# Side-chain chemistry at a nanobody interface with a PAAR domain-containing protein

A surface that combines a glutamate, a histidine, a phenylalanine and a run of small residues poses a mixed chemical problem. A binder must replace the water around the polar groups with suitable partners while fitting closely against rings and backbone. The site examined here was of this kind and belonged to a PAAR domain-containing protein from Pseudomonadota. All structures and outcomes described were computed, and no judgment about binding rested on an experiment.

Target sequence, possibly a single domain of the protein: MLNNNVIVKGDITSHGGEVLEGCDDIQVEGIPVALIGHRVSCPRCEGTFLIEAGGATLQVNGRPVALEGMHTSCGAQLLARKKSLNARS

Starting nanobody (VHH): QVQLVESGGGLVQAGGSLRLSCAASRRISSFHAMAWFRQAPGKEREFVAKIFLDDGYTTYGDSVKGRFTISRDKGKNTVYLQMDSLKPEDTAVYYCAASEKGGDLNLAEAYDYWGQGTQVTVSS

Here is the predicted structure of the unmutated complex.
């Protein structure tokens, strides 16, 4: 089921981290979409970690897109984009 | 103190299946994650699978993806590893582990508690 928001570069995590990468070829509201294997910072776990594969079936260039609620290798959950960036000022 | 006790290991022919169990002496919902690791003779301990205990999210090592399934039963305070399509290369001692804290949960050092292991031997 594709009920979850797509994760983009700059989205935050439940550990206070931030998605550091995205695919420039595919954007949501002008922001590159994150994919499985993209890096995420984590201040709680002190490092950078990878977005891990979940149940997502939507792919970009053969890599699944990251969706809200998916996890990084340190256990942080991805949280969907900040709506105030380009559409809610 | 926390105890983790593995069971279900044994000898099985290639292509067969086994189900490992890890019973915890403490409610598994109190852990951040639980995992299975394995160690073959002469090799370092290898990540097999993990489950996050708040929402049930699972991930797998590349060598077992598609063949192994980690799951939980909160009522029995137990985590399972279903192992299908077993290969001789899966022969190892399998360890259950639990983490309260976090860190890189694909790495053994992120886990605070360990079982003593159960032997799985896959014959050709």
């Amino acid at each position: 089921m594709l009920n979850n928001n797509v994760i983009v570069k700059g989205d935050i995590t439940s550990h206070g981290g931030e998605v550091l990468e995205g695919c420039d070829d595919i954007q949501v509201e002008g922001i590159p979409v994150a994919l499985i294997g993209h890096r995420v910072s984590c201040p709680r776990c002190e490092g950078t970690f990878l977005i891990e594969a979940g149940g997502a079936t939507l792919q970009v260039n053969g890599r699944p897109v990251a969706l809200e609620g998916m996890h990084t290798s340190c256990g942080a959950q991805l949280l969907a984009r900040k709506k105030s960036l380009n559409a809610r000022s | 103190q926390v105890q983790l006790v593995e069971s279900g290991g044994g000898l099985v022919q290639a292509g067969g299946s086994l189900r490992l169990s890890c019973a915890a002496s403490r409610r598994i919902s109190s852990f951040h994650a639980m995992a299975w690791f394995r160690q073959a003779p002469g090799k370092e301990r290898e990540f097999v699978a993990k489950i996050f205990l708040d929402d049930g999210y699972t991930t797998y090592g590349d060598s077992v993806k598609g063949r192994f399934t980690i799951s939980r039963d909160k009522g029995k305070n137990t985590v399972y590893l279903q192992m299908d399509s077993l290969k001789p290369e899966d022969t190892a001692v399998y360890y259950c582990a639990a983490s309260e804290k976090g860190g890189d949960l694909n790495l053994a050092e992120a886990y605070d508690y360990w079982g003593q292991g159960t032997q799985v031997t896959v014959s050709s």

Residues were numbered sequentially along each chain, without an antibody numbering scheme. The starting nanobody met the target through its CDR2 and CDR3 loops. Each trial introduced a mutation into the parent sequence, meaning the best design up to that point, and was judged against it.

## Trial 1: D55R

Arginine replaced binder D55, a CDR2 residue that hydrogen-bonded to target H71 and Q77. The mutation was predicted to weaken binding and was discarded. The variant could not be placed reliably on the target, but a long, positive side chain was probably a poor substitute for a short carboxylate that accepts hydrogen bonds.

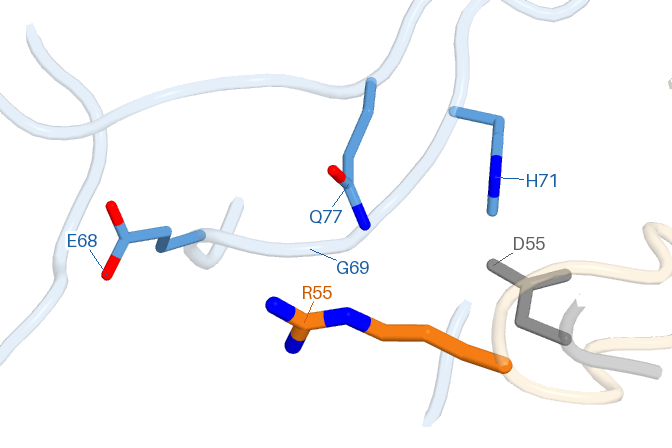
D55R is shown near target E68, G69, H71 and Q77, with the old side chain in gray, the new one in orange and target residues in blue. Only one of the repeated predictions is pictured each time, with dashes for its possible hydrogen bonds; the text follows the consensus of the predictions, so the two can differ.

## Trial 2: N106S

In CDR3, binder N106 formed a hydrogen bond with target E52 and was shortened to serine. The modelled interface deteriorated, so asparagine stayed. No dependable binding geometry emerged. Serine can also donate a hydrogen bond, but its hydroxyl may have fallen short of the glutamate.

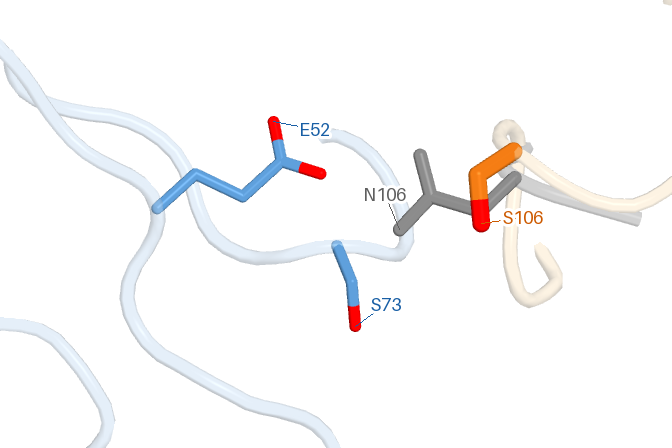
N106S is shown with target E52 and S73.

## Trial 3: G103D

Binder G103 in CDR3, which only grazed target C45, F49, S73 and C74, was changed to aspartate. This variant was predicted to bind worse and was set aside. Its position on the target was uncertain, although a carboxylate would plausibly have been both crowded and poorly solvated among these uncharged residues.

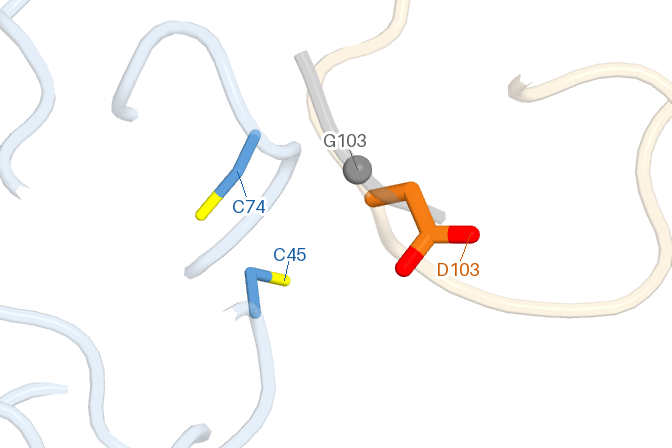
G103D appears beside target C45 and C74.

## Trial 4: G103I

The same glycine, with its faint contacts to target C45, F49, S73 and C74, was next replaced by isoleucine. The change was predicted to be harmful, and glycine was retained. Again the complex could not be modelled with confidence. Since both a charged and a hydrophobic residue had fared poorly, limited space or a need for glycine's backbone freedom seemed likelier than charge alone as the cause.

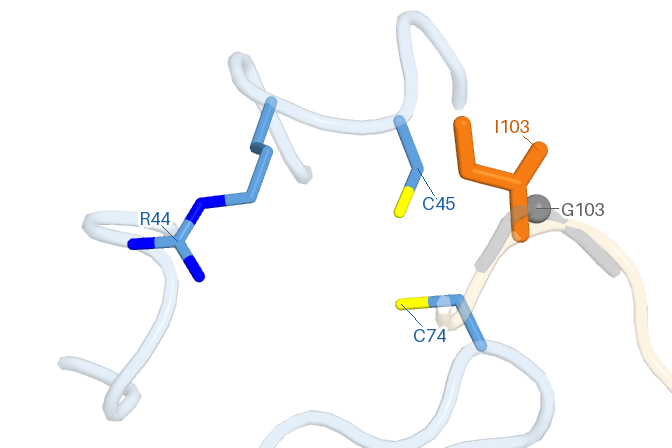
G103I, laid onto the earlier design's pose, is shown with target R44, C45 and C74.

## Trial 5: L105F

Phenylalanine was introduced at binder L105, a CDR3 residue whose backbone hydrogen-bonded to that of target S73. Predicted binding weakened, and the parent sequence stood. The variant had no reliable placement. Although phenylalanine offers the same backbone groups, its ring may have prevented the main chains from approaching closely enough to pair.

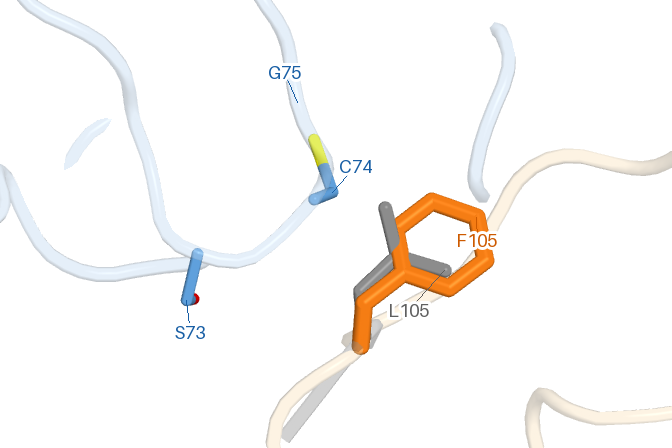
L105F is shown alongside target S73, C74 and G75.

## Trial 6: D104Y

Binder D104 in CDR3 rested against target F49 and was mutated to tyrosine. The resulting design was predicted to bind worse and was not kept. An aromatic pairing with F49 was chemically conceivable, but no trustworthy arrangement supported it. The loop may have depended on the small size or the charge of aspartate.

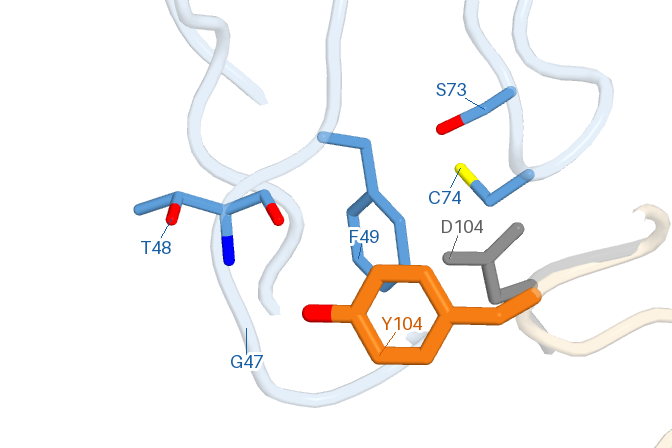
D104Y is superimposed on the earlier design's pose, with target G47, T48, F49, S73 and C74.

## Trial 7: F52L

Leucine replaced binder F52, whose ring lay in CDR2 against target H71 and G75. The modelled interface improved greatly, and the F52L design became the parent sequence.

L52 packed against the same target residues, while binder Y57 and T59 gained hydrogen bonds to target E52. In the starting design, Y57 had bonded to the backbone of target E52 and A53. The smaller, more adaptable leucine probably preserved the nonpolar contact while letting CDR2 settle into a better position around the glutamate. On this reading, much of the benefit arose at neighbouring residues.

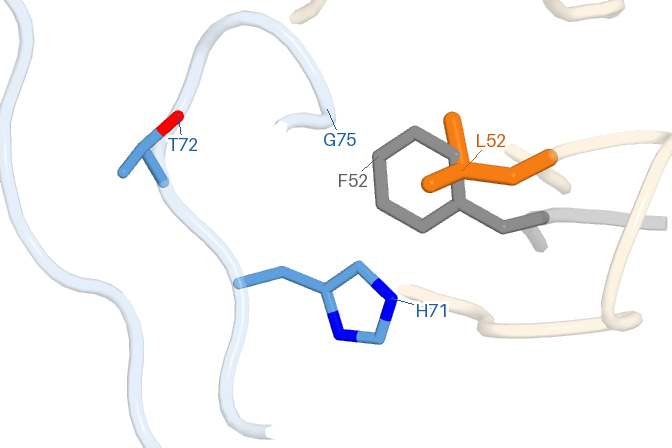
F52L is shown with target H71, T72 and G75.

## Trial 8: G103V

In the new parent sequence, binder G103 still brushed target C45, F49, S73 and C74, and it was exchanged for valine. The mutation was predicted to weaken binding severely and was rejected. No credible complex was obtained, consistent with a branched side chain either crowding the target or restricting the shape of CDR3.

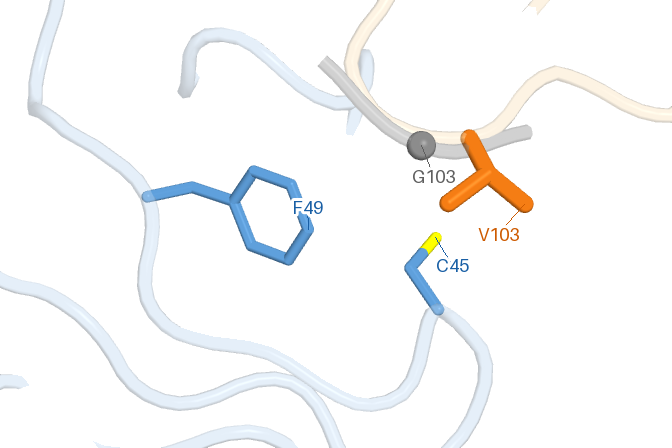
G103V appears near target C45 and F49.

## Trial 9: Y57Q

Binder Y57 in CDR2, which hydrogen-bonded to target E52 and lay against H71, was changed to glutamine. The modelled interface deteriorated sharply, so tyrosine remained. Q57 still touched H71 but made no bond to E52, and binder D55 lost its hydrogen bond to target Q77. The rigid ring probably both delivered a hydroxyl to the glutamate and steadied the adjacent part of the loop.

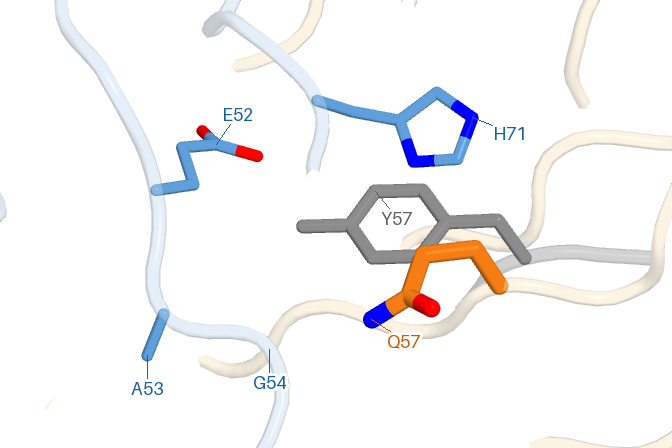
Y57Q is shown with target E52, A53, G54 and H71.

## Trial 10: K50P

Proline took the place of binder K50, the CDR2 residue that formed a salt bridge with target E52. The variant was predicted to bind far worse and was dropped. P50 made no persistent contact with the target, and the hydrogen bonds from binder T59 and N106 to E52 also disappeared. Loss of the positive charge probably undermined this polar network, although proline may also have distorted the backbone, and the trial could not separate these effects.

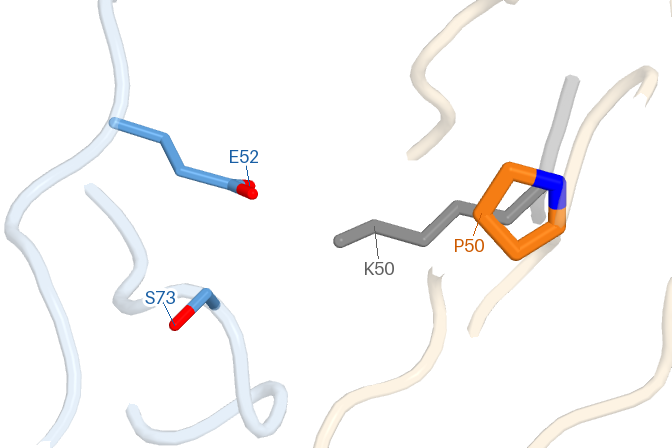
K50P is shown with target E52 and S73.

## Trial 11: T59N

Binder T59 in CDR2, another hydrogen-bond partner of target E52, was mutated to asparagine. This was predicted to strengthen binding, and F52L/T59N became the parent sequence. N59 made only marginal contact with E52, and binder H32 in CDR1 ceased to pack against target G75. These contact changes, being losses, did not explain the improvement.

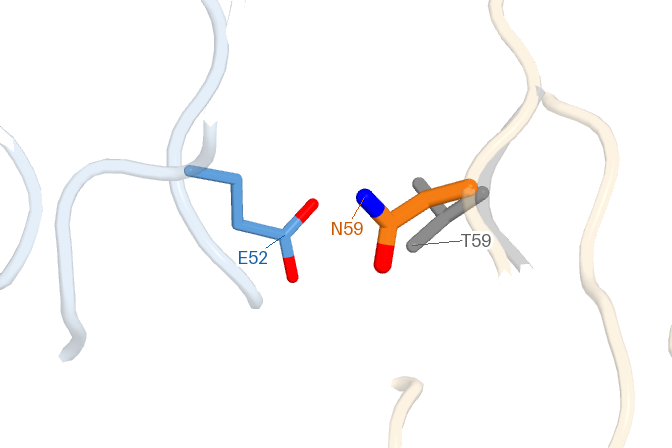
T59N appears beside target E52.

## Trial 12: Y57Q

Glutamine was introduced at binder position 57 in the F52L/T59N background, where tyrosine still bonded to target E52 and leaned on H71. The mutation was predicted to be very harmful and was not adopted. As before, contact with H71 survived, while the bond to E52 and that between binder D55 and target Q77 were lost. The preference for tyrosine thus appeared to hold with either threonine or asparagine at position 59.

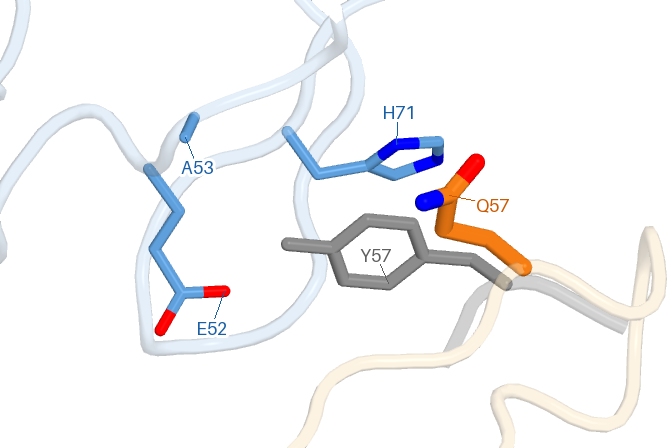
Y57Q is shown near target E52, A53 and H71.

## Trial 13: L105I

Binder L105, which paired with the backbone of target S73 and by this stage also packed against C74, was replaced by its isomer isoleucine. The design was predicted to bind worse, and leucine was kept. I105 preserved these interactions, and binder N59 even gained a hydrogen bond to target E52, so the contacts offered no clear explanation. Branching nearer the backbone may have made the same arrangement less comfortable.

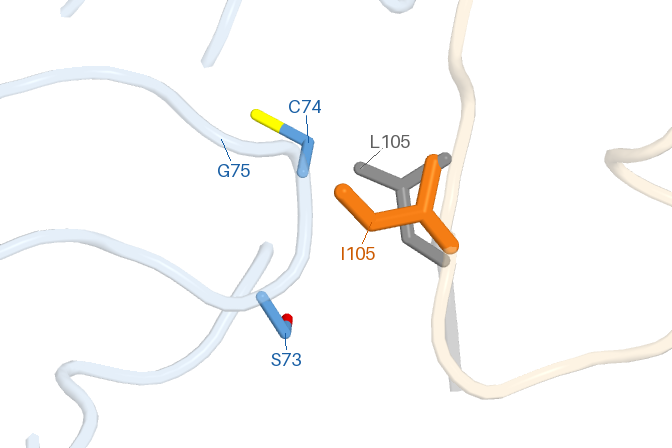
L105I is shown with target S73, C74 and G75.

## Trial 14: N59I

Isoleucine was substituted for binder N59, which scarcely reached target E52. The modelled interface deteriorated, leaving asparagine in place. I59 packed against E52, and binder H32 regained its contact with target G75. A hydrocarbon side chain may have screened the carboxylate from water without supplying a polar partner, making the closer contact a cost.

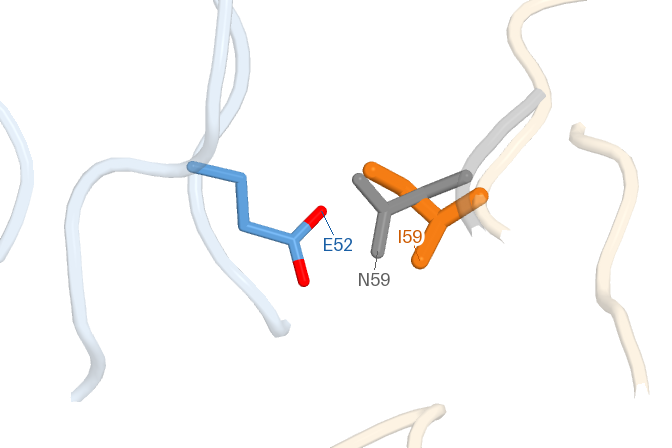
N59I appears next to target E52.

## Trial 15: Y57M

Binder Y57, bonded to target E52 and resting on H71, was changed to methionine. Predicted binding weakened greatly, and the parent sequence was unchanged. M57 maintained the packing against H71 but did not bond to E52, and binder D55 again lost its link to target Q77. A flexible nonpolar residue had therefore behaved like a flexible polar one, suggesting that touching H71 was not enough without the ring and hydroxyl of tyrosine.

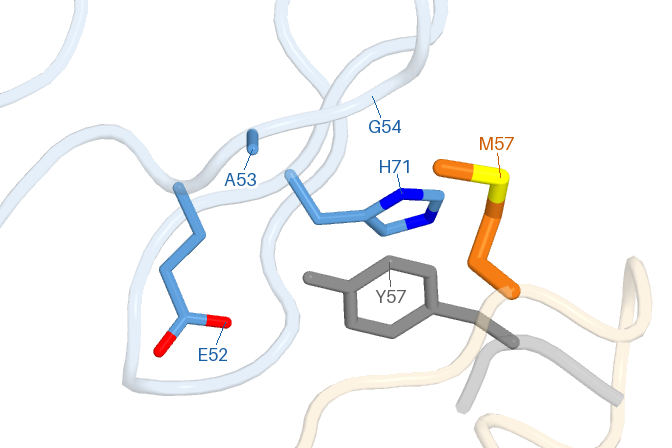
Y57M is shown with target E52, A53, G54 and H71.

## Trial 16: G103A

Alanine added a methyl group at binder G103, which lightly touched target C45, F49, S73 and C74. The mutation was predicted to be harmful and was not carried forward. A103 made the same faint contacts, which left the decline unexplained. Taken with the aspartate, isoleucine and valine variants, the result suggested a tight fit or a backbone conformation best suited to glycine.

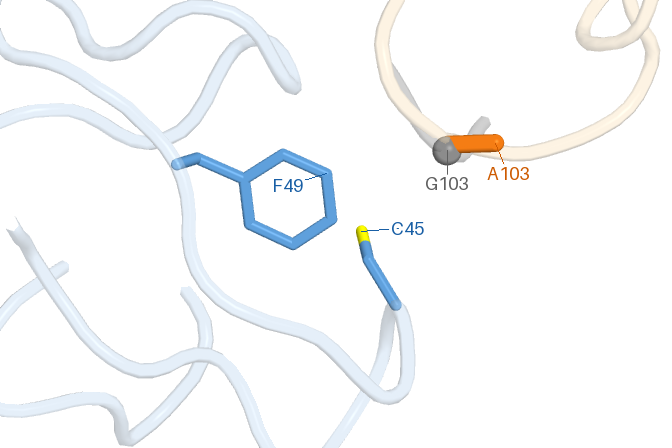
G103A is shown near target C45 and F49.

## The resulting design: F52L/T59N

The best design overall carried F52L/T59N, both in CDR2. It was predicted to bind far better than the starting nanobody, although confidence in its modelled interface was only moderate.

Final sequence: QVQLVESGGGLVQAGGSLRLSCAASRRISSFHAMAWFRQAPGKEREFVAKILLDDGYTNYGDSVKGRFTISRDKGKNTVYLQMDSLKPEDTAVYYCAASEKGGDLNLAEAYDYWGQGTQVTVSS

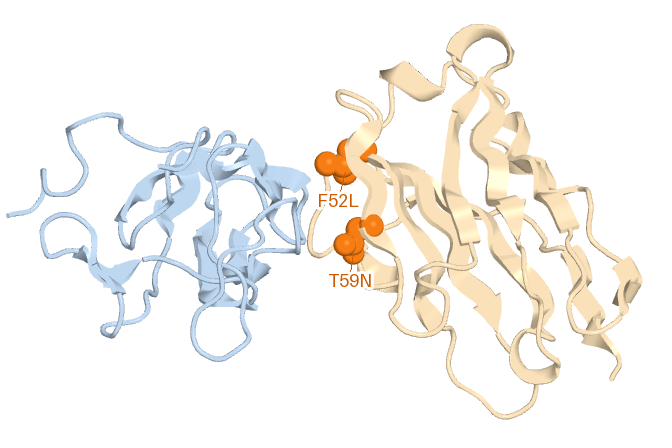
The whole final complex is shown with the target in pale blue, the binder in pale orange and the side chains that differ from the start as orange spheres.

## What the predictions favored at this site

The predictions favored a binder that surrounded target E52 with complementary groups: a positive charge from K50 and hydrogen-bond donors of sufficient reach from Y57 and N106. At nearby binder position 59, asparagine was preferred to threonine and isoleucine, even though both engaged the glutamate more closely.

On the target strands, the preferred binder residues were leucine at position 52 against H71 and G75, and a short acidic residue, D55, hydrogen-bonded to H71 and Q77. Binder Y57 joined this patch to the glutamate by lying against H71 while bonding to E52. Along the adjoining target loop, binder L105 paired with the backbone of S73 and packed against C74, and binder H32 hydrogen-bonded to the C74 backbone, although H32 was never varied. In the rest of the CDR3 contact, aspartate was preferred to tyrosine at position 104, against target F49, and glycine to every alternative tried at position 103.

The predictions argued against any side chain at binder position 103, bulky aromatics at 52, 104 or 105, branching near the backbone at 105, charge reversal at 55, proline at 50, a shorter donor at 106 and flexible substitutes for Y57. Overall, they favored compact nonpolar packing and a close backbone approach beside an intact polar network around target E52.